Our target was a DprA winged helix domain-containing protein from Acidobacteriota, possibly just one domain of it. The site was a helical surface and its neighbouring loops, together with the N-terminal stretch. All the structures and outcomes here were computed, and none was measured in an assay.

The target sequence was: MNRLAAGWKMTAAQENVDMLTTDAHITDWLQLIRAEYLEMPGLRLTESQVQRLWGLDPATSQALLAALLDVKFLKRTRHGAYMRTDVS

The starting antibody Fv was: VH: QVQLQESGGGLVNLGGSMTLSCVASGFPFRYLAMSWVRQTPEKTLELVAAISNDGSDTYYPDTLKGRVTISRDNAKKTLYLQMSSLNFEDTALYYCARIGPAIERLDYWGQGTTVTVSS VL: DIELTQSPPSLPVSLGDQVSISCRSSQSLLHSDGDTTLHWYLQKPGQSPKLVIYKVSNRASGVPDRFSGSGSGTDFTLKISRVAAEDLGLYFCSQQHGLPSTFGSGTKLEIK

This is the structural model for those sequences.
Amino acid sequence: MNRLAAGWKMTAAQENVDMLTTDAHITDWLQLIRAEYLEMPGLRLTESQVQRLWGLDPATSQALLAALLDVKFLKRTRHGAYMRTDVS
Amino acid sequence: QVQLQESGGGLVNLGGSMTLSCVASGFPFRYLAMSWVRQTPEKTLELVAAISNDGSDTYYPDTLKGRVTISRDNAKKTLYLQMSSLNFEDTALYYCARIGPAIERLDYWGQGTTVTVSS
Amino acid sequence: DIELTQSPPSLPVSLGDQVSISCRSSQSLLHSDGDTTLHWYLQKPGQSPKLVIYKVSNRASGVPDRFSGSGSGTDFTLKISRVAAEDLGLYFCSQQHGLPSTFGSGTKLEIK
């Protein structure tokens, strides 16, 4: 199951509110994704897991992950997951 | 840099009501689910309530349903817990805790606010 | 509710000792996707709990490698290979597999 059973079966998605399509919105997402990888050094997530866990559409997820690849914070594994570049 | 600051605890009479607050900073509060967890005098930890990032879903343990309400104001970056019909078993240190998005865990906890129920 | 039973409730030690803390779940925490959402927290005196181990065996950032976690299904262990003064406090296991999330009864690691 891609969803972990937890004490909060809640959606993380921000539905039907499309305000703030600005740089601040993107910065918030980058902050959150970077923070997770920093806190959990061995974290590996696929693009679909990023979409599900943060409630993001595919285009947004792809753009955020591309930005993190571009600055060499993340690298892709051979199985399509994203992990920190400085972790073996 | 992530900070969670609880307030609103104190002494309350048996059967009374109170509201706890938790002000968040250092992260984009509106994207993260939140919870209240309490620690009893015996040091037992118990989930009290959880709420989704947009407030649309809430969870309460069966033993607390009907007398606790979790809510949030994302504009004020504030989490709330309303409690009523308080009994002695509600005496505890109440923590505001953030629910980590990638792996479900309580990744940041506040300092706690103490609720003491007296007769 | 999923009960988590920790043992021992108190664990007096000398610095440098190797110790193990047990956490037993009333039902399996193994998810169908192979994940197990069993975590360990340390609460030092006067502080709030902080994550030490996530998903059975993974150290949180800044946690030294003398901490290790293991187990599967219903039986889990936290091991500290060389107890340091900063390791003292109250340890909780926690599960986020079922609703409600629950915590173990706690293990107090303290100097003899």

H: marks the binder's heavy chain and L: its light chain, and residues without a prefix belong to the target. Numbering runs sequentially along each chain rather than by an antibody scheme.

At the start, CDR-H1 lay against H25, D28, W29 and L32. CDR-H3 covered E36, M40, L43 and W54, residues of both chains gathered around W8, and CDR-L2 met E39 and P41. A script chose the substitutions, making each variant from the current lead.

We began with H:R105→A in CDR-H3, where the arginine formed a salt bridge with E36 and lay against M40. Carrying it, the binder was predicted to be no different from the current lead. Alanine kept no steady contact, but the pose shifted: H:Y31 hydrogen-bonded to D28, H:Y59 met W8 and H:A102 met L43. Those gains may have offset the lost bridge.

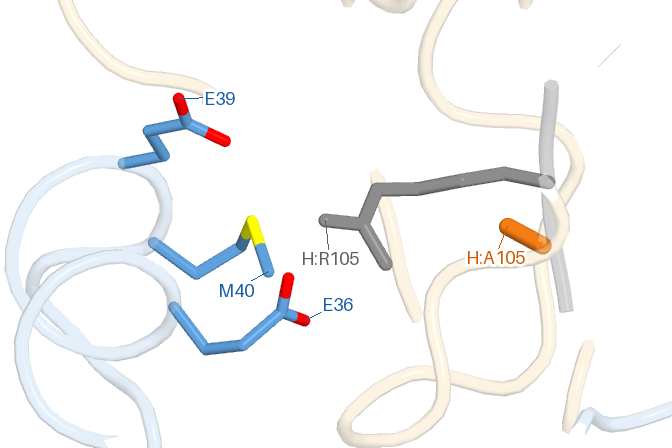
H:R105→A beside E36, E39 and M40, with the old side chain gray, the new one orange and target residues blue. Only one of the repeated predictions is pictured each time, with dashes for its possible hydrogen bonds; only those that persist from model to model count as bonds in the text.

In CDR-H1, H:R30→Y replaced an arginine that only grazed Q14, L20, H25 and D28. Judged against the current lead, it conferred no change in predicted binding. The tyrosine hydrogen-bonded to D28, and H:D57 reached W8 in a shifted pose, but these additions were apparently not enough.

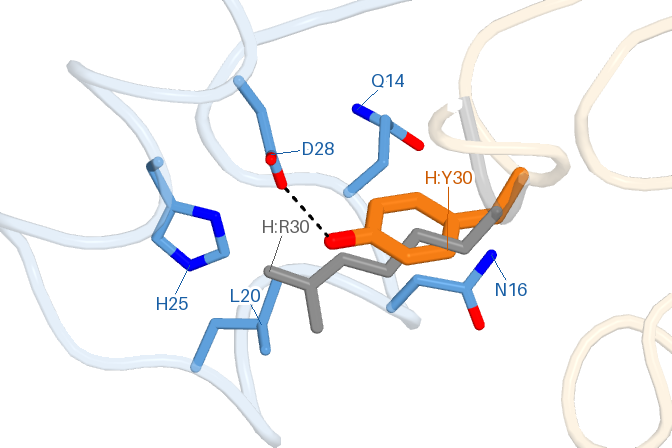
H:R30→Y with Q14, L20, H25 and D28.

Next door, H:Y31→K removed a ring that hydrogen-bonded to H25 and rested on H25, D28, W29 and L32. Under this substitution, modelled binding was essentially unaffected. Lysine lost H25 but kept the other contacts, presumably through its long hydrocarbon stem. As the pose moved, H:D57 formed a salt bridge with K9 and H:A102 met L43. The ring seemed dispensable.

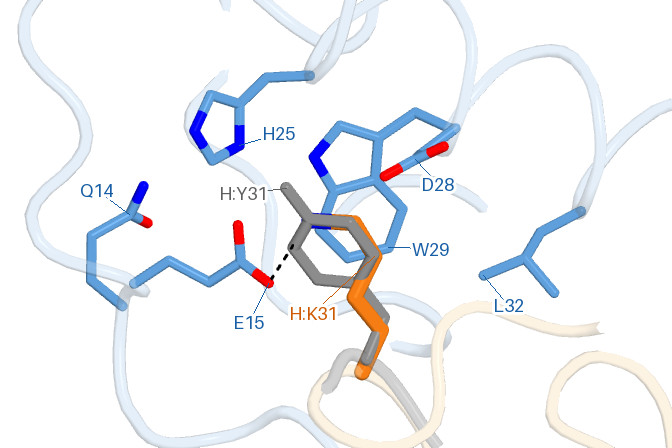
H:Y31→K with H25, D28, W29 and L32.

On the light chain, L:H31→E changed a CDR-L1 histidine that brushed M1. The prediction flagged it as probably neutral for affinity. Glutamate found no steady partner, although the pose shifted and H:A102 again reached L43. There was probably little to lose here.

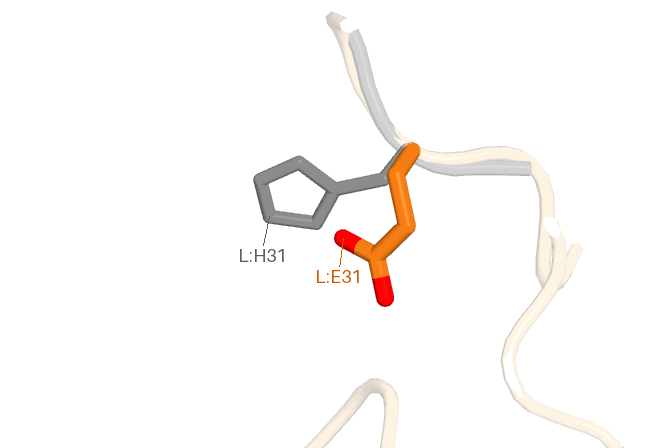
L:H31→E, with the old binder laid onto the new pose and no target residue near enough to draw.

H:D54→S altered a CDR-H2 aspartate with no steady hold on the target. When it was introduced, the modelled complex was about as tight as before. Serine hydrogen-bonded to E15 in a shifted pose. A hydroxyl suits an acidic neighbour, but an exposed hydrogen bond competes with water, which may be why it added nothing clear.

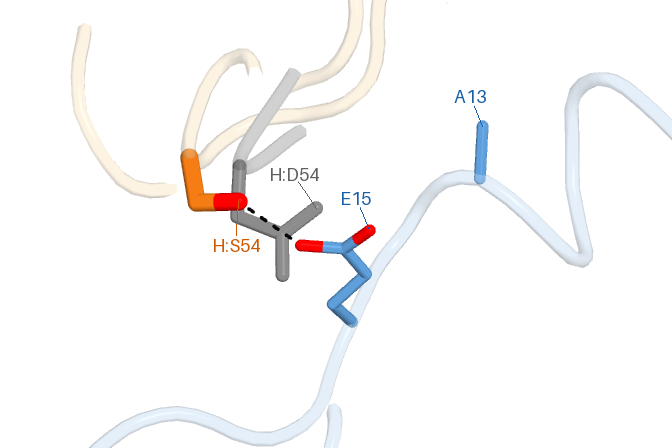
H:D54→S with A13 and E15.

In the same loop, H:I51→V shortened another residue without a lasting target contact. Carrying it, the binder was expected to bind like the current lead. The pose shifted, but valine made no steady contact either, as one might expect of a conservative change off the binding surface.

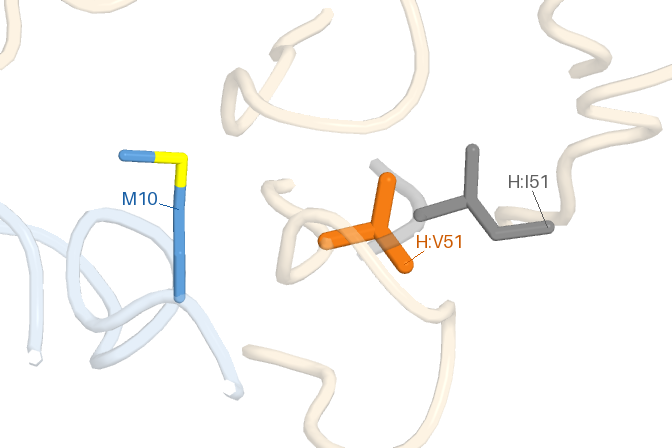
H:I51→V near M10.

H:I103→V made the same trim in CDR-H3, where isoleucine sat against M40 and L43. This variant was predicted to be a stronger binder, and it became the current lead. Valine kept M40 and gave up L43 as the pose shifted. The contacts alone did not explain the gain; perhaps the smaller side chain let the loop settle more comfortably.

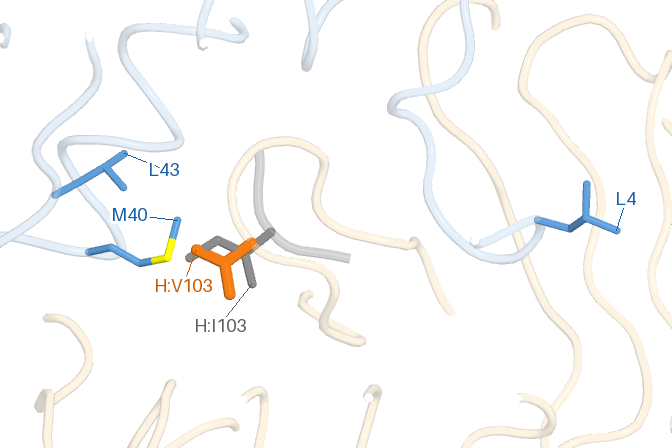
H:I103→V with L4, M40 and L43.

Back in CDR-H2, H:N53→G removed an asparagine that skimmed K9 and T11. Judged against the current lead, it left computed binding about the same. The pose moved and glycine made no steady contact, suggesting that the asparagine had contributed little.

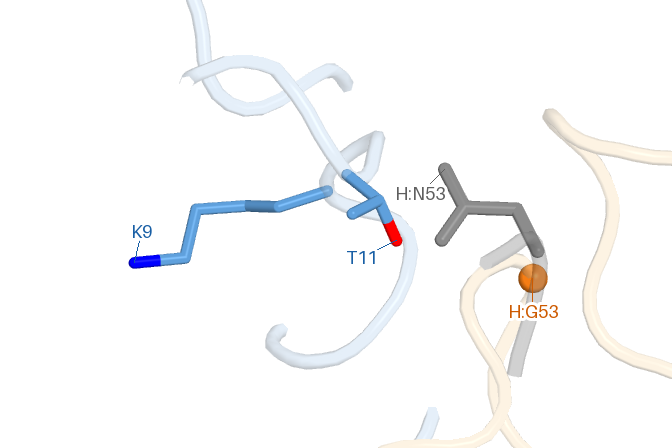
H:N53→G with K9 and T11.

H:E104→G + H:R105→A changed adjacent CDR-H3 residues. The glutamate lay against A5, while the arginine bridged to E36 and touched M40. Under this pair, predicted binding was worse, and we kept the current lead. Glycine only grazed A6, alanine had no steady partner, and the contacts of H:A102 with E36 and L:H31 with M1 disappeared. Stripping both side chains may have loosened the loop. H:R105→A alone had been tolerated, but on the starting design, so we could not pin the loss on the glycine.

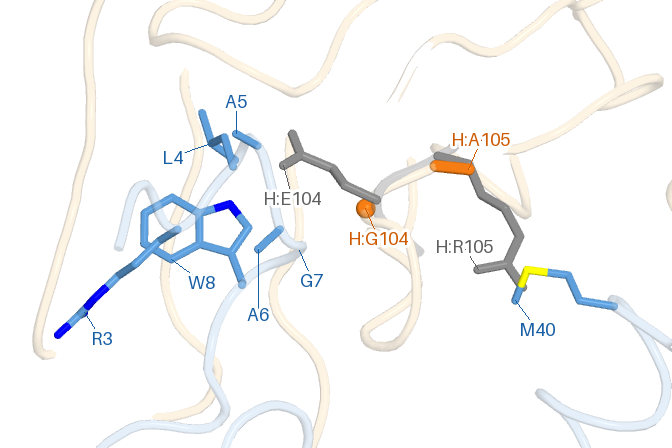
H:E104→G + H:R105→A with R3, L4, A5, A6, W8 and M40.

H:P101→R replaced a CDR-H3 proline nestled against E36 and W54. The prediction flagged an affinity gain, and this variant became the current lead. Arginine lay against W29 and W54 and hydrogen-bonded to the backbone of L53 and W54, while its own backbone bonded to E36. Elsewhere, H:D57 bonded to the K9 backbone, L:H31 met R3, and L:D33 formed a salt bridge with R3. The likely reason was that arginine can lie along aromatic rings while donating hydrogen bonds to carbonyls at a helix end. It also has the backbone NH that proline lacks.

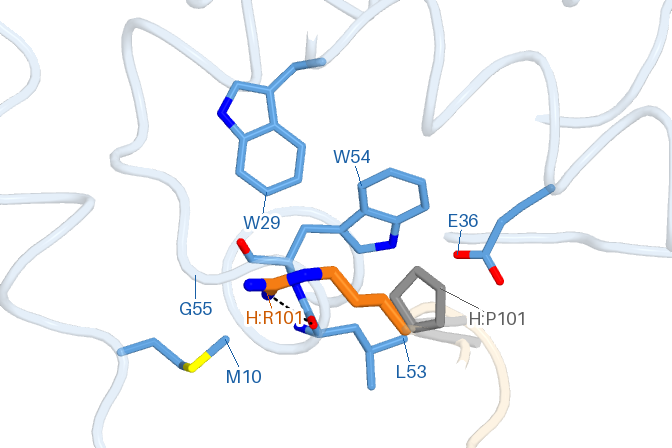
H:P101→R with W29, E36, L53 and W54.

Beside it, H:G100→A added a methyl group to a glycine in marginal contact with E36. When it was introduced, the modelled complex was weaker, so we left it behind. Alanine still only grazed E36, and L:H31 and L:D33 both lost R3. H:D107 no longer sat close to the like charge of E36, but any relief was evidently insufficient. The loop may have needed glycine's compactness or backbone freedom.

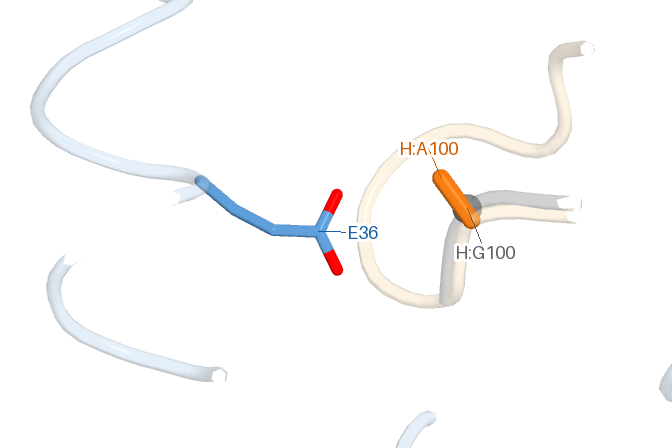
H:G100→A beside E36.

H:R30→Y + H:Y31→L returned us to CDR-H1. Here the arginine just brushed H25, while the tyrosine hydrogen-bonded to H25 and rested on H25, D28, W29 and L32. Carrying the pair, the binder was predicted to bind better, and it became the current lead. H:Y30 lay against H25 and D28 and hydrogen-bonded to D28, while H:L31 covered D28, W29 and L32. Contacts of H:E104 with A5, L:H97 with M1 and L:L99 with N2 were lost. The new residues plausibly shared the helix face, with leucine on its nonpolar part. H:R30→Y had been neutral on the starting design and leucine was never tried alone, so the credit went to the pair.

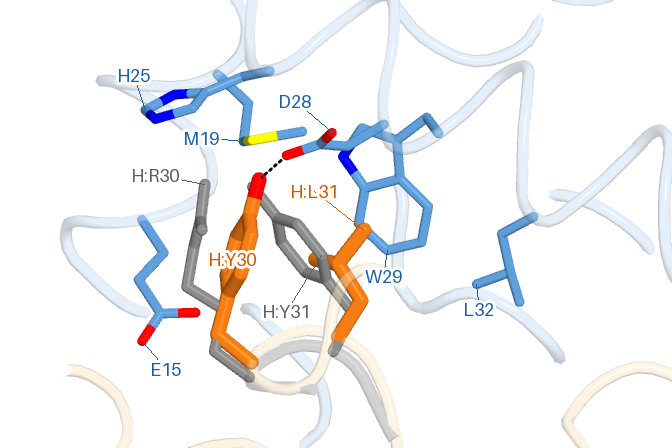
H:R30→Y + H:Y31→L with H25, D28, W29 and L32.

H:Y59→F took the hydroxyl from a CDR-H2 tyrosine that touched L4. This variant was predicted to be no different a binder from the current lead. Phenylalanine made no steady contact and H:A33 lost W8, so neither contact seemed essential.

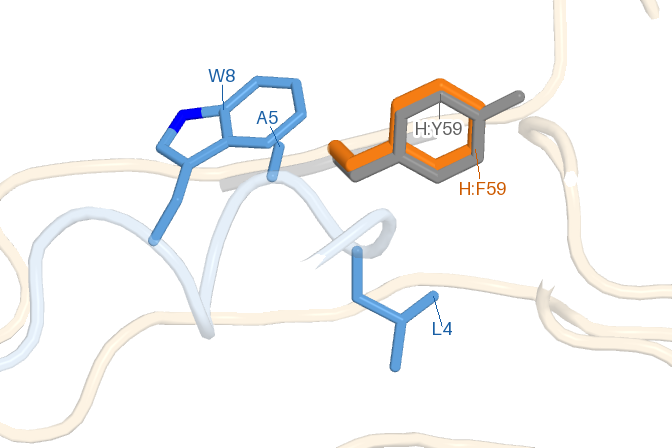
H:Y59→F with L4, A5 and W8.

In CDR-L2, L:R59→T exchanged an arginine that barely reached P41. Judged against the current lead, it conferred no clear change in expected binding. Threonine was just as tenuously in touch with P41, suggesting that length and charge mattered little at this edge.

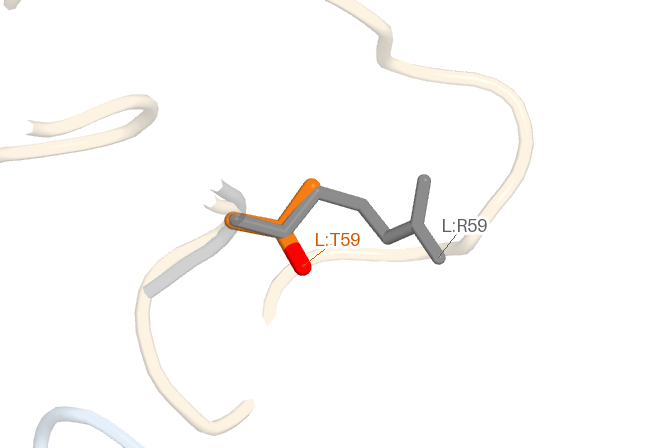
L:R59→T, with no target residue near enough to draw.

H:R98→H changed the base of CDR-H3, where arginine made only glancing contact with E39. Under this substitution, predicted binding was far worse, and we discarded it. The variant could not be placed on the target with confidence, leaving no new contacts to interpret. So faint a contact could hardly explain the loss. In many antibodies this arginine braces CDR-H3, and a shorter, mostly neutral histidine may have failed to do so.

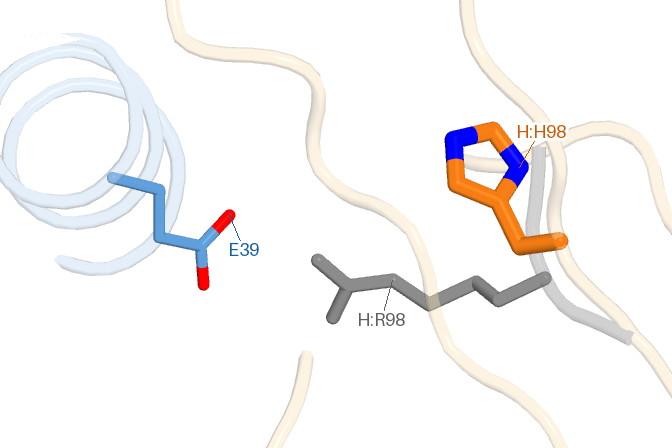
H:R98→H near E39, with the variant laid onto the earlier design's pose.

H:L32→V + H:G100→A combined changes to a CDR-H1 leucine resting on the target's L32 and the glycine grazing E36. The prediction flagged an affinity loss, and the current lead stayed. Both replacements kept those contacts, but H:R101 lost W29 and its bond to the W54 backbone, and H:E104 lost R3. This again suggested a disturbed CDR-H3. Since H:G100→A had already been unfavorable alone, the valine's own effect remained unknown.

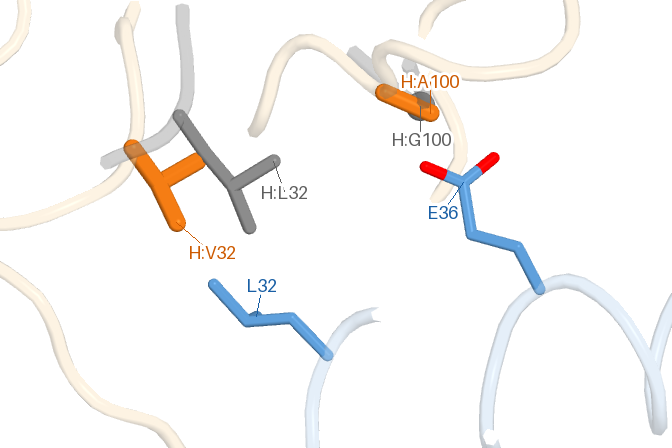
H:L32→V + H:G100→A with L32 and E36.

The best design overall carried H:R30→Y + H:Y31→L + H:P101→R + H:I103→V. It was predicted to bind far better than the start, with a confidently modelled interface.

Its sequence was: VH: QVQLQESGGGLVNLGGSMTLSCVASGFPFYLLAMSWVRQTPEKTLELVAAISNDGSDTYYPDTLKGRVTISRDNAKKTLYLQMSSLNFEDTALYYCARIGRAVERLDYWGQGTTVTVSS VL: DIELTQSPPSLPVSLGDQVSISCRSSQSLLHSDGDTTLHWYLQKPGQSPKLVIYKVSNRASGVPDRFSGSGSGTDFTLKISRVAAEDLGLYFCSQQHGLPSTFGSGTKLEIK

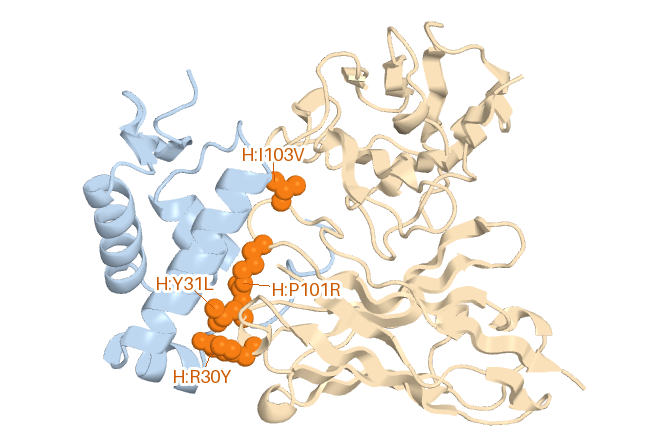
The whole final complex, with the target pale blue, the binder pale orange and side chains that differ from the start as orange spheres.

So what did this target want? The predictions favored an interface carried by CDR-H3 and CDR-H1. In CDR-H3, that meant arginine at H:101 to meet W29, W54 and the nearby backbone, and a compact hydrophobic valine at H:103 against M40. In CDR-H1, it meant tyrosine at H:30 for H25 and D28, paired with leucine at H:31 for W29 and L32. Around these, the best model had H:R105 bridging to E36 and E39, H:E104 bonding to the backbone of L4 and A5, and CDR-H2 lying against W8.

The predictions argued against histidine in place of H:R98, alanine in place of H:G100, and stripping the side chains of H:104 and H:105 together. The changes tried in CDR-H2 and the light chain made little difference. Above all, they favored preserving the residues that probably shaped CDR-H3, even those that hardly reached the target.